# A nanobody against the Beggiatoa UPF0225 protein BegalDRAFT_1603

The starting design is a nanobody that meets its target, the Beggiatoa UPF0225 protein BegalDRAFT_1603, with all three CDR loops. Its structures are modeled, so read every effect on binding as a prediction rather than a measurement.

Target: MPKKPLINPCPCGSERPLQQCCLLYMQGEVFPPTAEALMRSRYTAYVLGNTDYLRATWHPETCPTTLNLTEAHRWTRLQIVKTQAGSATETQGVVHFKAYYKLPTGRGGRLEEISHFVRIGQQWFYVDGQLCE

Starting design: QVKLQESGGGLVQPGESLTLSCAVSVRLSLLTVVGWYRQAPGKQREMVASIDSDGSTEYLDSVKGRFTVSRDNTKNTVKLQMNSLKPEDTAIYYCNAILIKNMQYNDYWGQGTQVTVSS

Here is the predicted structure of the unmutated complex.
């Protein structure tokens, strides 16, 4: 990460401290209120290796039986491109994002996906996504 | 679920050439890296050559100048041209693909193809 003031910024790129952003969601203090907030918190969970949170926020019908957060690559940046629906009063949402990474070889790359989310009760869940070229 | 199928292995004399081919079940443009590994009996599997989506290549030092990795996006194949083969190149050669999807690193392997260079 580039050098920043003493504030520990959230990896999701919200420009808020981690403790006042995605960590609240990962610790169960409050549910993410929107699909975008869930997406950002799941990105942060991938950065921090929090598999329990990833499974807890994965739709049970689509959650993989194994989830291996190896050190094969490292996430460096998240960019939310756009969202469709997914507000606090809606039950479905779509988030189009770009996530940047580095492989162990030092090669950098970019993942671009369109991800689908549903809200059941007060909780948003990740369903699935599709790769963009 | 990316499927990889190697072909082109065989028995050759020292100094001869072989071309290995890897058929890939998804468009190559979706893959982060595709490459070739080899494993001789009793040895660790080692990377031989790789090519990324931008065309950048990497090679094991001992094969530089002799081996060339390339890809054909229209045929969805990755090839390894192996020239000036030596007995120490004898191994099972595996095609490997890396796909980053759903924020996860996914590593796929073919079944392998035997290359034997007679001593």
């Amino acid at each position: 990460m580039p050098k920043k003031p003493l504030i520990n910024p959230c990896p999701c790129g919200s420009e808020r401290p981690l403790q006042q952003c995605c960590l609240l969601y990962m610790q169960g203090e409050v549910f993410p209120p929107t699909a975008e907030a869930l997406m950002r918190s799941r990105y942060t969970a991938y950065v921090l290796g929090n598999t329990d949170y990833l499974r807890a926020t994965w739709h049970p019908e689509t959650c993989p039986t194994t989830l291996n957060l190896t050190e094969a690559h490292r996430w460096t940046r998240l960019q939310i491109v756009k969202t469709q629906a997914g507000s606090a009063t809606e039950t479905q949402g779509v988030v189009h994002f770009k996530a940047y990474y580095k492989l162990p070889t030092g090669r950098g790359g970019r993942l671009e996906e369109i991800s689908h989310f549903v809200r059941i009760g007060q909780q948003w869940f990740y369903v699935d996504g599709q790769l963009c070229e | 679920q990316v499927k990889l199928q190697e072909s082109g292995g065989g028995l050759v004399q020292p100094g001869e050439s072989l071309t290995l081919s890897c058929a890939v079940s998804v468009r190559l443009s979706l893959l982060t890296v595709v490459g070739w590994y080899r494993q001789a009996p009793g040895k660790q599997r080692e990377m031989v050559a790789s090519i990324d989506s931008d065309g950048s290549t990497e090679y094991l030092d001992s094969v530089k100048g002799r081996f060339t990795v390339s890809r054909d996006n229209t045929k969805n194949t990755v090839k390894l041209q192996m020239n000036s083969l030596k007995p120490e190149d004898t191994a099972i050669y595996y095609c490997n693909a890396i796909l980053i999807k759903n924020m996860q690193y996914n590593d796929y392997w073919g079944q392998g193809t035997q290359v034997t260079v007679s001593s």

Numbering runs sequentially along each chain, without an antibody scheme. In CDR3, Met103 nestles among target Tyr43, Tyr46, Trp75, Phe97, Ala99 and Leu111. Asp52 in CDR2 forms a salt bridge with target Arg107, as does Arg27 in CDR1 with target Glu133. Each mutant is built on the working design, the best so far, and compared with it.

## CDR2 and its neighboring loops

Problem: Binder Glu58 only grazes target Thr105. What does p.Glu58Met do?

Solution: It is predicted to boost binding and is kept. Met58 rests against target Thr105 and Arg107, and binder Val33 and Ser56 also engage that arginine. A flexible nonpolar chain probably suits the carbon-rich parts of these target residues.

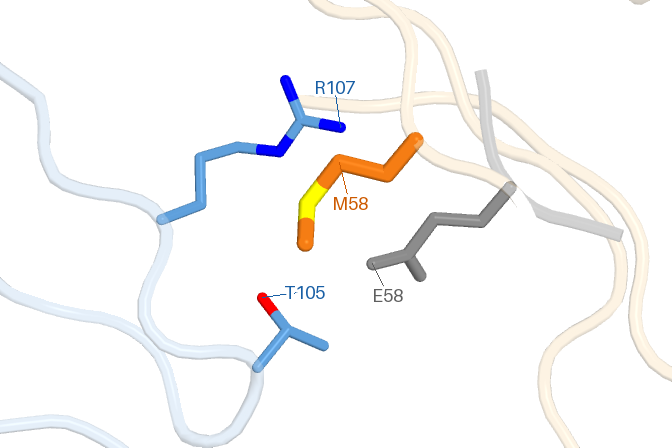
The p.Glu58Met replacement, with the old side chain gray, the new one orange, and target Thr105 and Arg107 blue. In every panel, a dashed line is a polar contact in that particular model; some don't hold up in repeat predictions, and the text doesn't count them.

Problem: Binder Ile51 brushes target Arg107, Met58 lies against Thr105 and Arg107, and Asn102 contacts target Tyr46, Trp58, Glu113 and Tyr126. How does p.Ile51Leu + p.Met58Tyr + p.Asn102Ile fare?

Solution: The predicted loss is large, and the mutant is dropped. It cannot be placed reliably on the target, so contacts do not reveal which replacement is responsible.

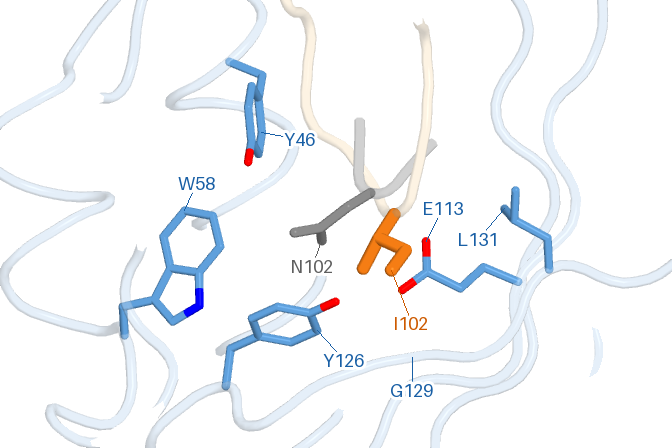
The p.Asn102Ile site, with target Tyr46, Trp58, Glu113 and Tyr126.

Problem: In CDR1, Leu30 now skims target Leu131 and Glu133. What follows from p.Leu30Ile?

Solution: It is predicted to be neutral, and Leu30 stays. Isoleucine makes the same faint contacts, suggesting that branching matters little here.

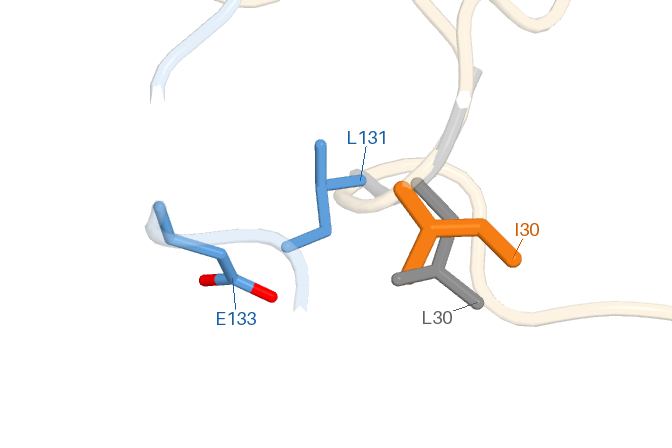
The p.Leu30Ile site beside target Leu131 and Glu133.

Problem: In CDR3, Ile98 lightly touches target Leu103. What is the effect of p.Ile98Phe?

Solution: It is predicted to be severely deleterious and is discarded. No dependable bound arrangement emerges. The ring may crowd the base of the loop, but there are no contacts to confirm this.

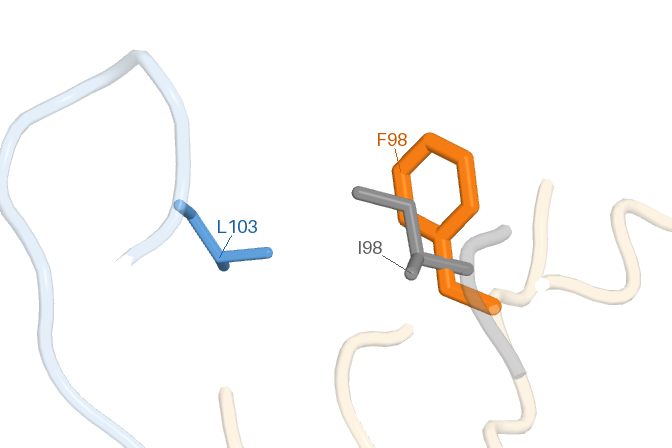
The p.Ile98Phe site with target Leu103.

Problem: Ser50 in CDR2 hydrogen-bonds to target Arg107. How does p.Ser50Tyr compare?

Solution: It is predicted to diminish binding, so serine remains. Tyr50 leans on target Thr105 instead, while binder Val33 and Asp52 lose their packing with Arg107. The ring probably takes space the arginine needs.

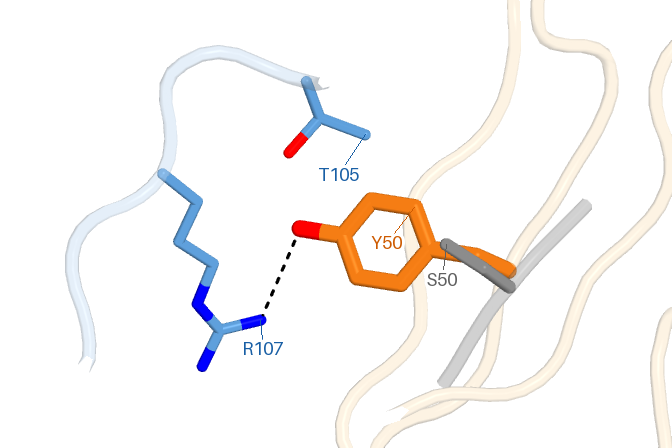
The p.Ser50Tyr site with target Thr105 and Arg107.

## CDR3 and the aromatic pocket

Problem: Binder Met58 meets target Thr105 and Arg107; Asn102 bonds to target Tyr46, Glu113 and Tyr126; Met103 occupies the aromatic pocket; and Tyr105 contacts target Thr70, His73 and Leu103. What about p.Met58Asp + p.Asn102His + p.Met103Phe + p.Tyr105Leu?

Solution: The combination is predicted to be harmful and is set aside. His102 adds a hydrogen bond to target Arg42, Phe103 reaches target Met39, and Leu105 makes a backbone hydrogen bond with target Asn68. However, Asp58 has no lasting partner, and target Arg107 loses contacts with binder Val33, Ser50 and Asp52. Those losses may outweigh the additions.

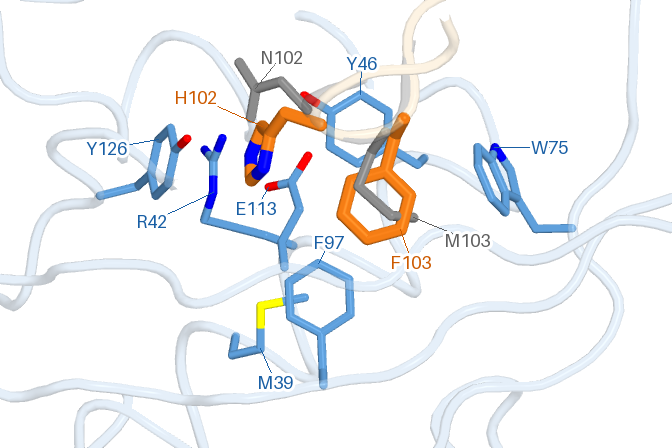
The p.Met103Phe + p.Asn102His sites amid target Met39, Arg42, Tyr46, Trp75 and Glu113.

Problem: Binder Asn102 has backbone hydrogen bonds with target Tyr46 and Glu113 and also contacts Trp58 and Tyr126. What does p.Asn102Ser do?

Solution: It is predicted to be harmless but brings no gain, and is not adopted. Serine retains the backbone bonds alone, so the other contacts appear dispensable.

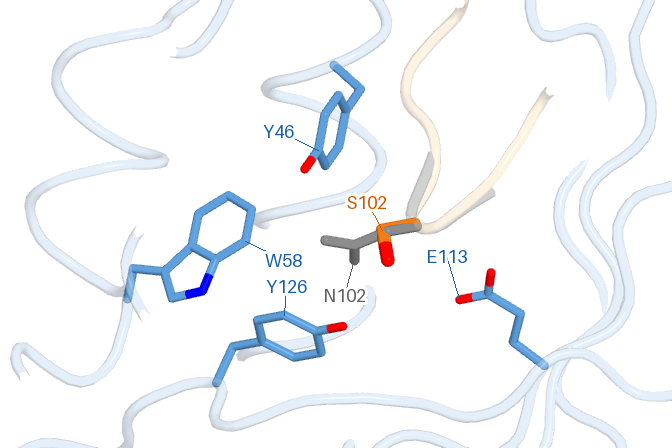
The p.Asn102Ser site with target Tyr46, Trp58, Glu113 and Tyr126.

Problem: Binder Tyr105 lies against target Thr70, His73 and Leu103. What happens when p.Tyr105Phe removes its hydroxyl?

Solution: A predicted gain makes this the working design. Phe105 settles among target Glu71, Arg74, Trp75, Tyr101 and Leu103. With no hydroxyl needing water or a bonding partner, the ring can probably tuck closer to the target's aromatic residues.

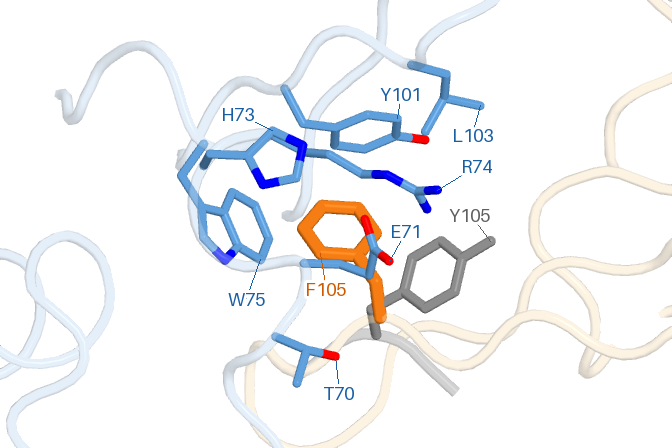
The p.Tyr105Phe site among target Thr70, His73, Trp75, Tyr101 and Leu103.

## Around target Arg107 and Trp75

Problem: Binder Val33 and Ser56 both hold target Arg107, while Phe105 sits by target Trp75 and Tyr101. How does p.Val33Ala + p.Ser56Ala + p.Phe105Tyr fare?

Solution: It is predicted to be deleterious and is not kept. The binder shifts, both alanines largely disengage, and Tyr105 lies against target Ala72 and His73. The restored hydroxyl probably contributes, given the previous mutant, though the alanines may too.

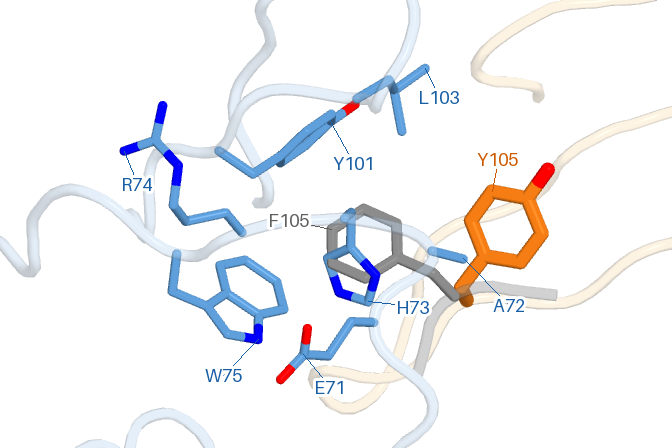
The p.Phe105Tyr site with target Ala72, His73, Trp75 and Tyr101.

Problem: Binder Ser50 now has a backbone hydrogen bond with target Arg107 as well as its earlier bond. What does p.Ser50Arg bring?

Solution: The result is a predicted loss, and Ser50 stays. Arg50 merely grazes target Thr105, and the binder moves, pairing its Asp54 with target Arg107. As with tyrosine, bulk is the likely trouble, perhaps compounded here by charge repulsion.

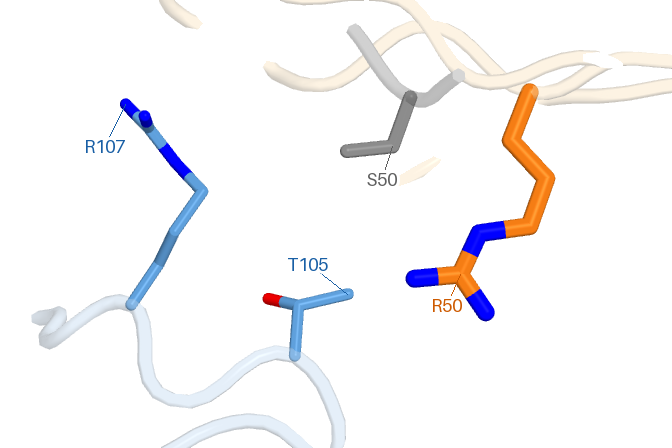
The p.Ser50Arg site near target Thr105 and Arg107.

Problem: Binder Ser56 has a backbone hydrogen bond with target Arg107, Lys101 and Asn106 lack stable partners, and binder Asp107 forms a salt bridge with target Arg74. What comes of p.Ser56Asp + p.Lys101Ala + p.Asn106Tyr + p.Asp107Tyr?

Solution: The set is predicted to be beneficial and is carried forward. Asp56 keeps the backbone bond and adds a salt bridge to target Arg107. Binder Ala101 and Tyr107 make only glancing contacts, and Tyr106 none that persists. The new charge pair may explain the gain, but no replacement is tested alone.

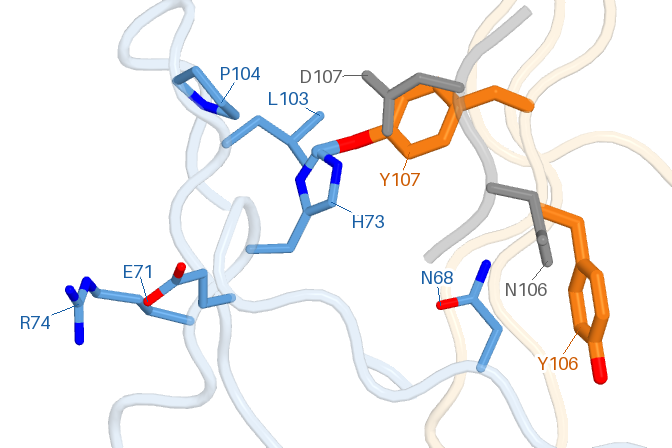
The p.Asp107Tyr + p.Asn106Tyr sites with target Glu71, Arg74, Leu103 and Pro104.

## CDR1 and the surrounding contacts

Problem: Binder Thr32 now only brushes target Tyr101. What does p.Thr32Asn change?

Solution: It is predicted to be neutral, leaving the working design as it is. Asn32 touches that tyrosine just as lightly, which probably explains the tie.

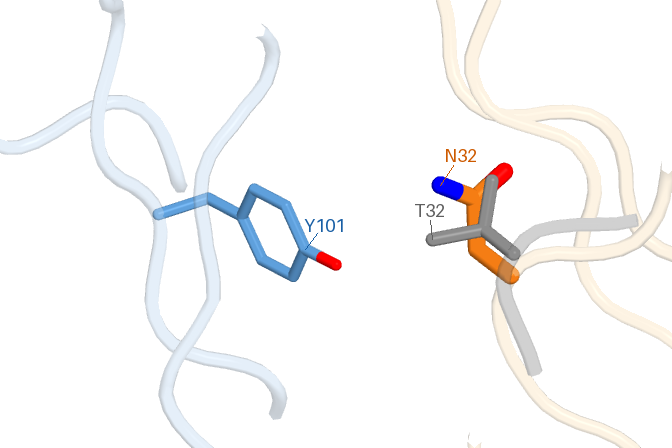
The p.Thr32Asn site beside target Tyr101.

Problem: Binder Thr32 skims target Tyr101, Ile100 rests on target Trp75, Tyr101 and Leu111, and Asn102 has a backbone hydrogen bond with target Tyr46. How does p.Thr32Asn + p.Ile100Val + p.Asn102Ser compare?

Solution: This mutant is predicted to be helpful and becomes the working design. Asn32 hydrogen-bonds to target Tyr101, Val100 keeps the same neighbors, and Ser102 makes a backbone bond with target Glu113. Binder Arg27, Ser29 and Leu30 regain target Glu133. Since the replacements at 32 and 102 are each neutral in earlier mutants, the smaller valine or the combination may let the loops reseat.

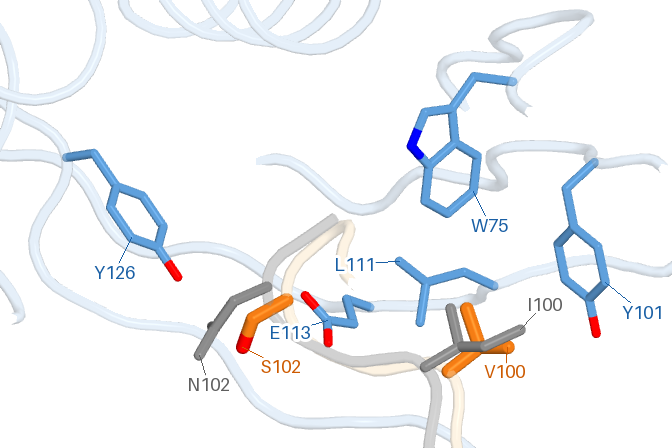
The p.Ile100Val + p.Asn102Ser sites with target Trp75, Tyr101, Leu111 and Glu113.

Problem: Binder Ser29 and Leu30 engage target Glu133, Ile51 grazes target Arg107, and Ser102 bonds with target Glu113. What follows from p.Ser29Thr + p.Leu30Ile + p.Ile51Pro + p.Ser102Thr?

Solution: It is predicted to diminish binding sharply and is rejected. Thr102 adds a backbone bond with target Tyr46, but Thr29 and Pro51 lack stable contacts, Ile30 scarcely reaches target Glu133, and binder Val33 and Ser50 lose interactions with target Arg107. Proline may distort the strand leading into CDR2, although its effect is not isolated.

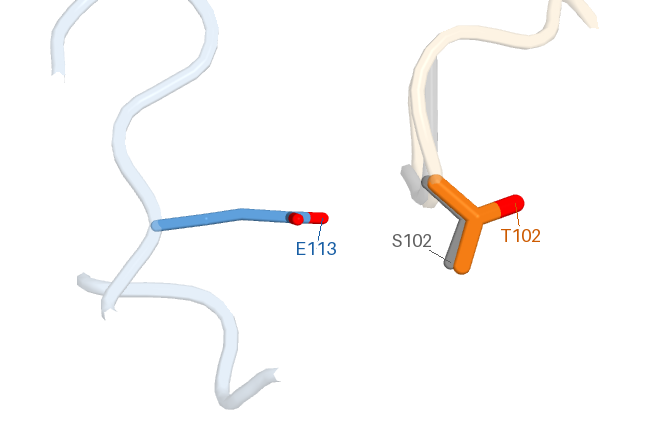
The p.Ser102Thr site with target Glu113.

Problem: Binder Ser29 hydrogen-bonds to target Glu133, Thr57 brushes target Arg107, and Phe105 fills the patch around target Trp75. What does p.Ser29Leu + p.Thr57Arg + p.Phe105Leu do?

Solution: A predicted loss rules it out. Leu29 disengages, CDR1 loses its bonds to target Glu133 and Tyr101, and Arg57 remains peripheral. Leu105 retains only target Glu71 and Trp75. Either the loosened CDR1 or the missing ring could be responsible.

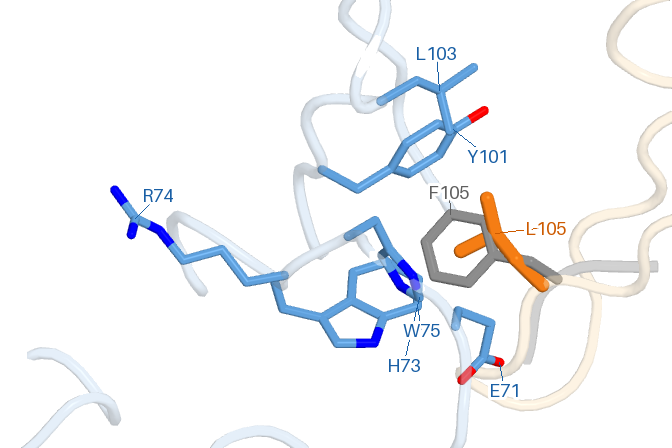
The p.Phe105Leu site among target Glu71, Arg74, Trp75, Tyr101 and Leu103.

Problem: Binder Arg27 pairs with target Glu133, Ser50 bonds to target Arg107, Ile51 skims that arginine, and Ser102 bonds with target Glu113. How does p.Arg27Ile + p.Ser50Ala + p.Ile51Leu + p.Ser102Asn fare?

Solution: It is predicted to be very harmful and is dropped. Ile27 and Leu51 have no lasting partners, while Ala50 and Asn102 only graze target Thr105 and Tyr46, respectively. Losing polar anchors in all three loops is a plausible cause.

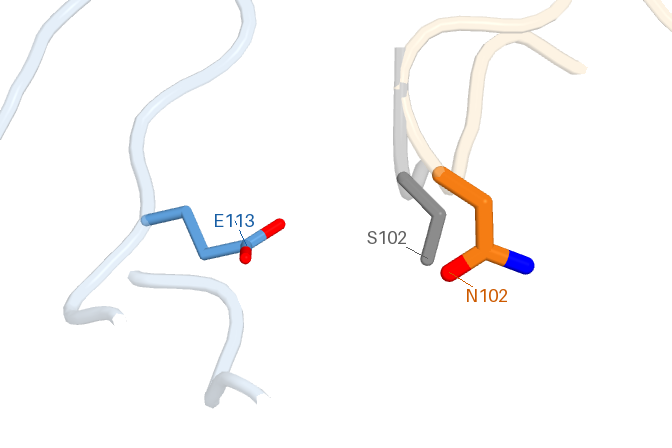
The p.Ser102Asn site with target Glu113.

## The whole interface

The best design carries p.Thr32Asn + p.Ser56Asp + p.Glu58Met + p.Ile100Val + p.Lys101Ala + p.Asn102Ser + p.Tyr105Phe + p.Asn106Tyr + p.Asp107Tyr. It shows a large predicted gain over the start, with a confidently modeled interface.

Final design: QVKLQESGGGLVQPGESLTLSCAVSVRLSLLNVVGWYRQAPGKQREMVASIDSDGDTMYLDSVKGRFTVSRDNTKNTVKLQMNSLKPEDTAIYYCNAILVASMQFYYYWGQGTQVTVSS

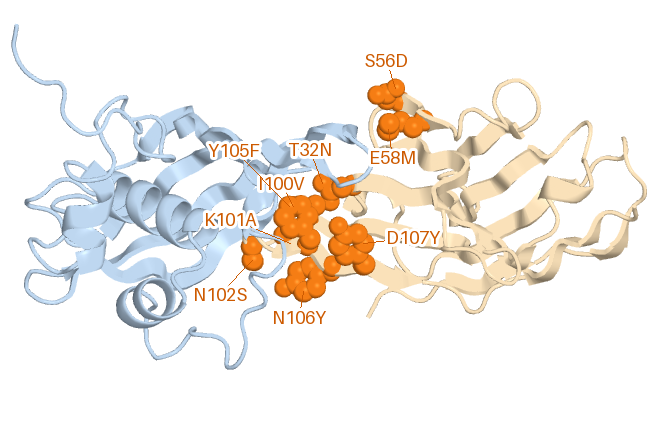
The final complex, with the target pale blue, the binder pale orange and the changed side chains as orange spheres.

The predictions favor a nonpolar CDR3 core around target Trp75: a compact aliphatic residue at binder position 100, methionine in the pocket at 103, and phenylalanine rather than tyrosine at 105. Serine suffices at 102, where the bonding involves backbone.

They also favor enclosing target Arg107 with binder Val33, a small polar Ser50, acidic Asp52 and Asp56, and a flexible Met58. In CDR1, Arg27, Ser29 and Leu30 hold target Glu133, while Asn32 bonds to target Tyr101.

They disfavor bulky side chains at binder position 50 and phenylalanine at 98. Ile51 is best left alone too, since every mutant replacing it shows a large predicted loss, though always alongside other replacements.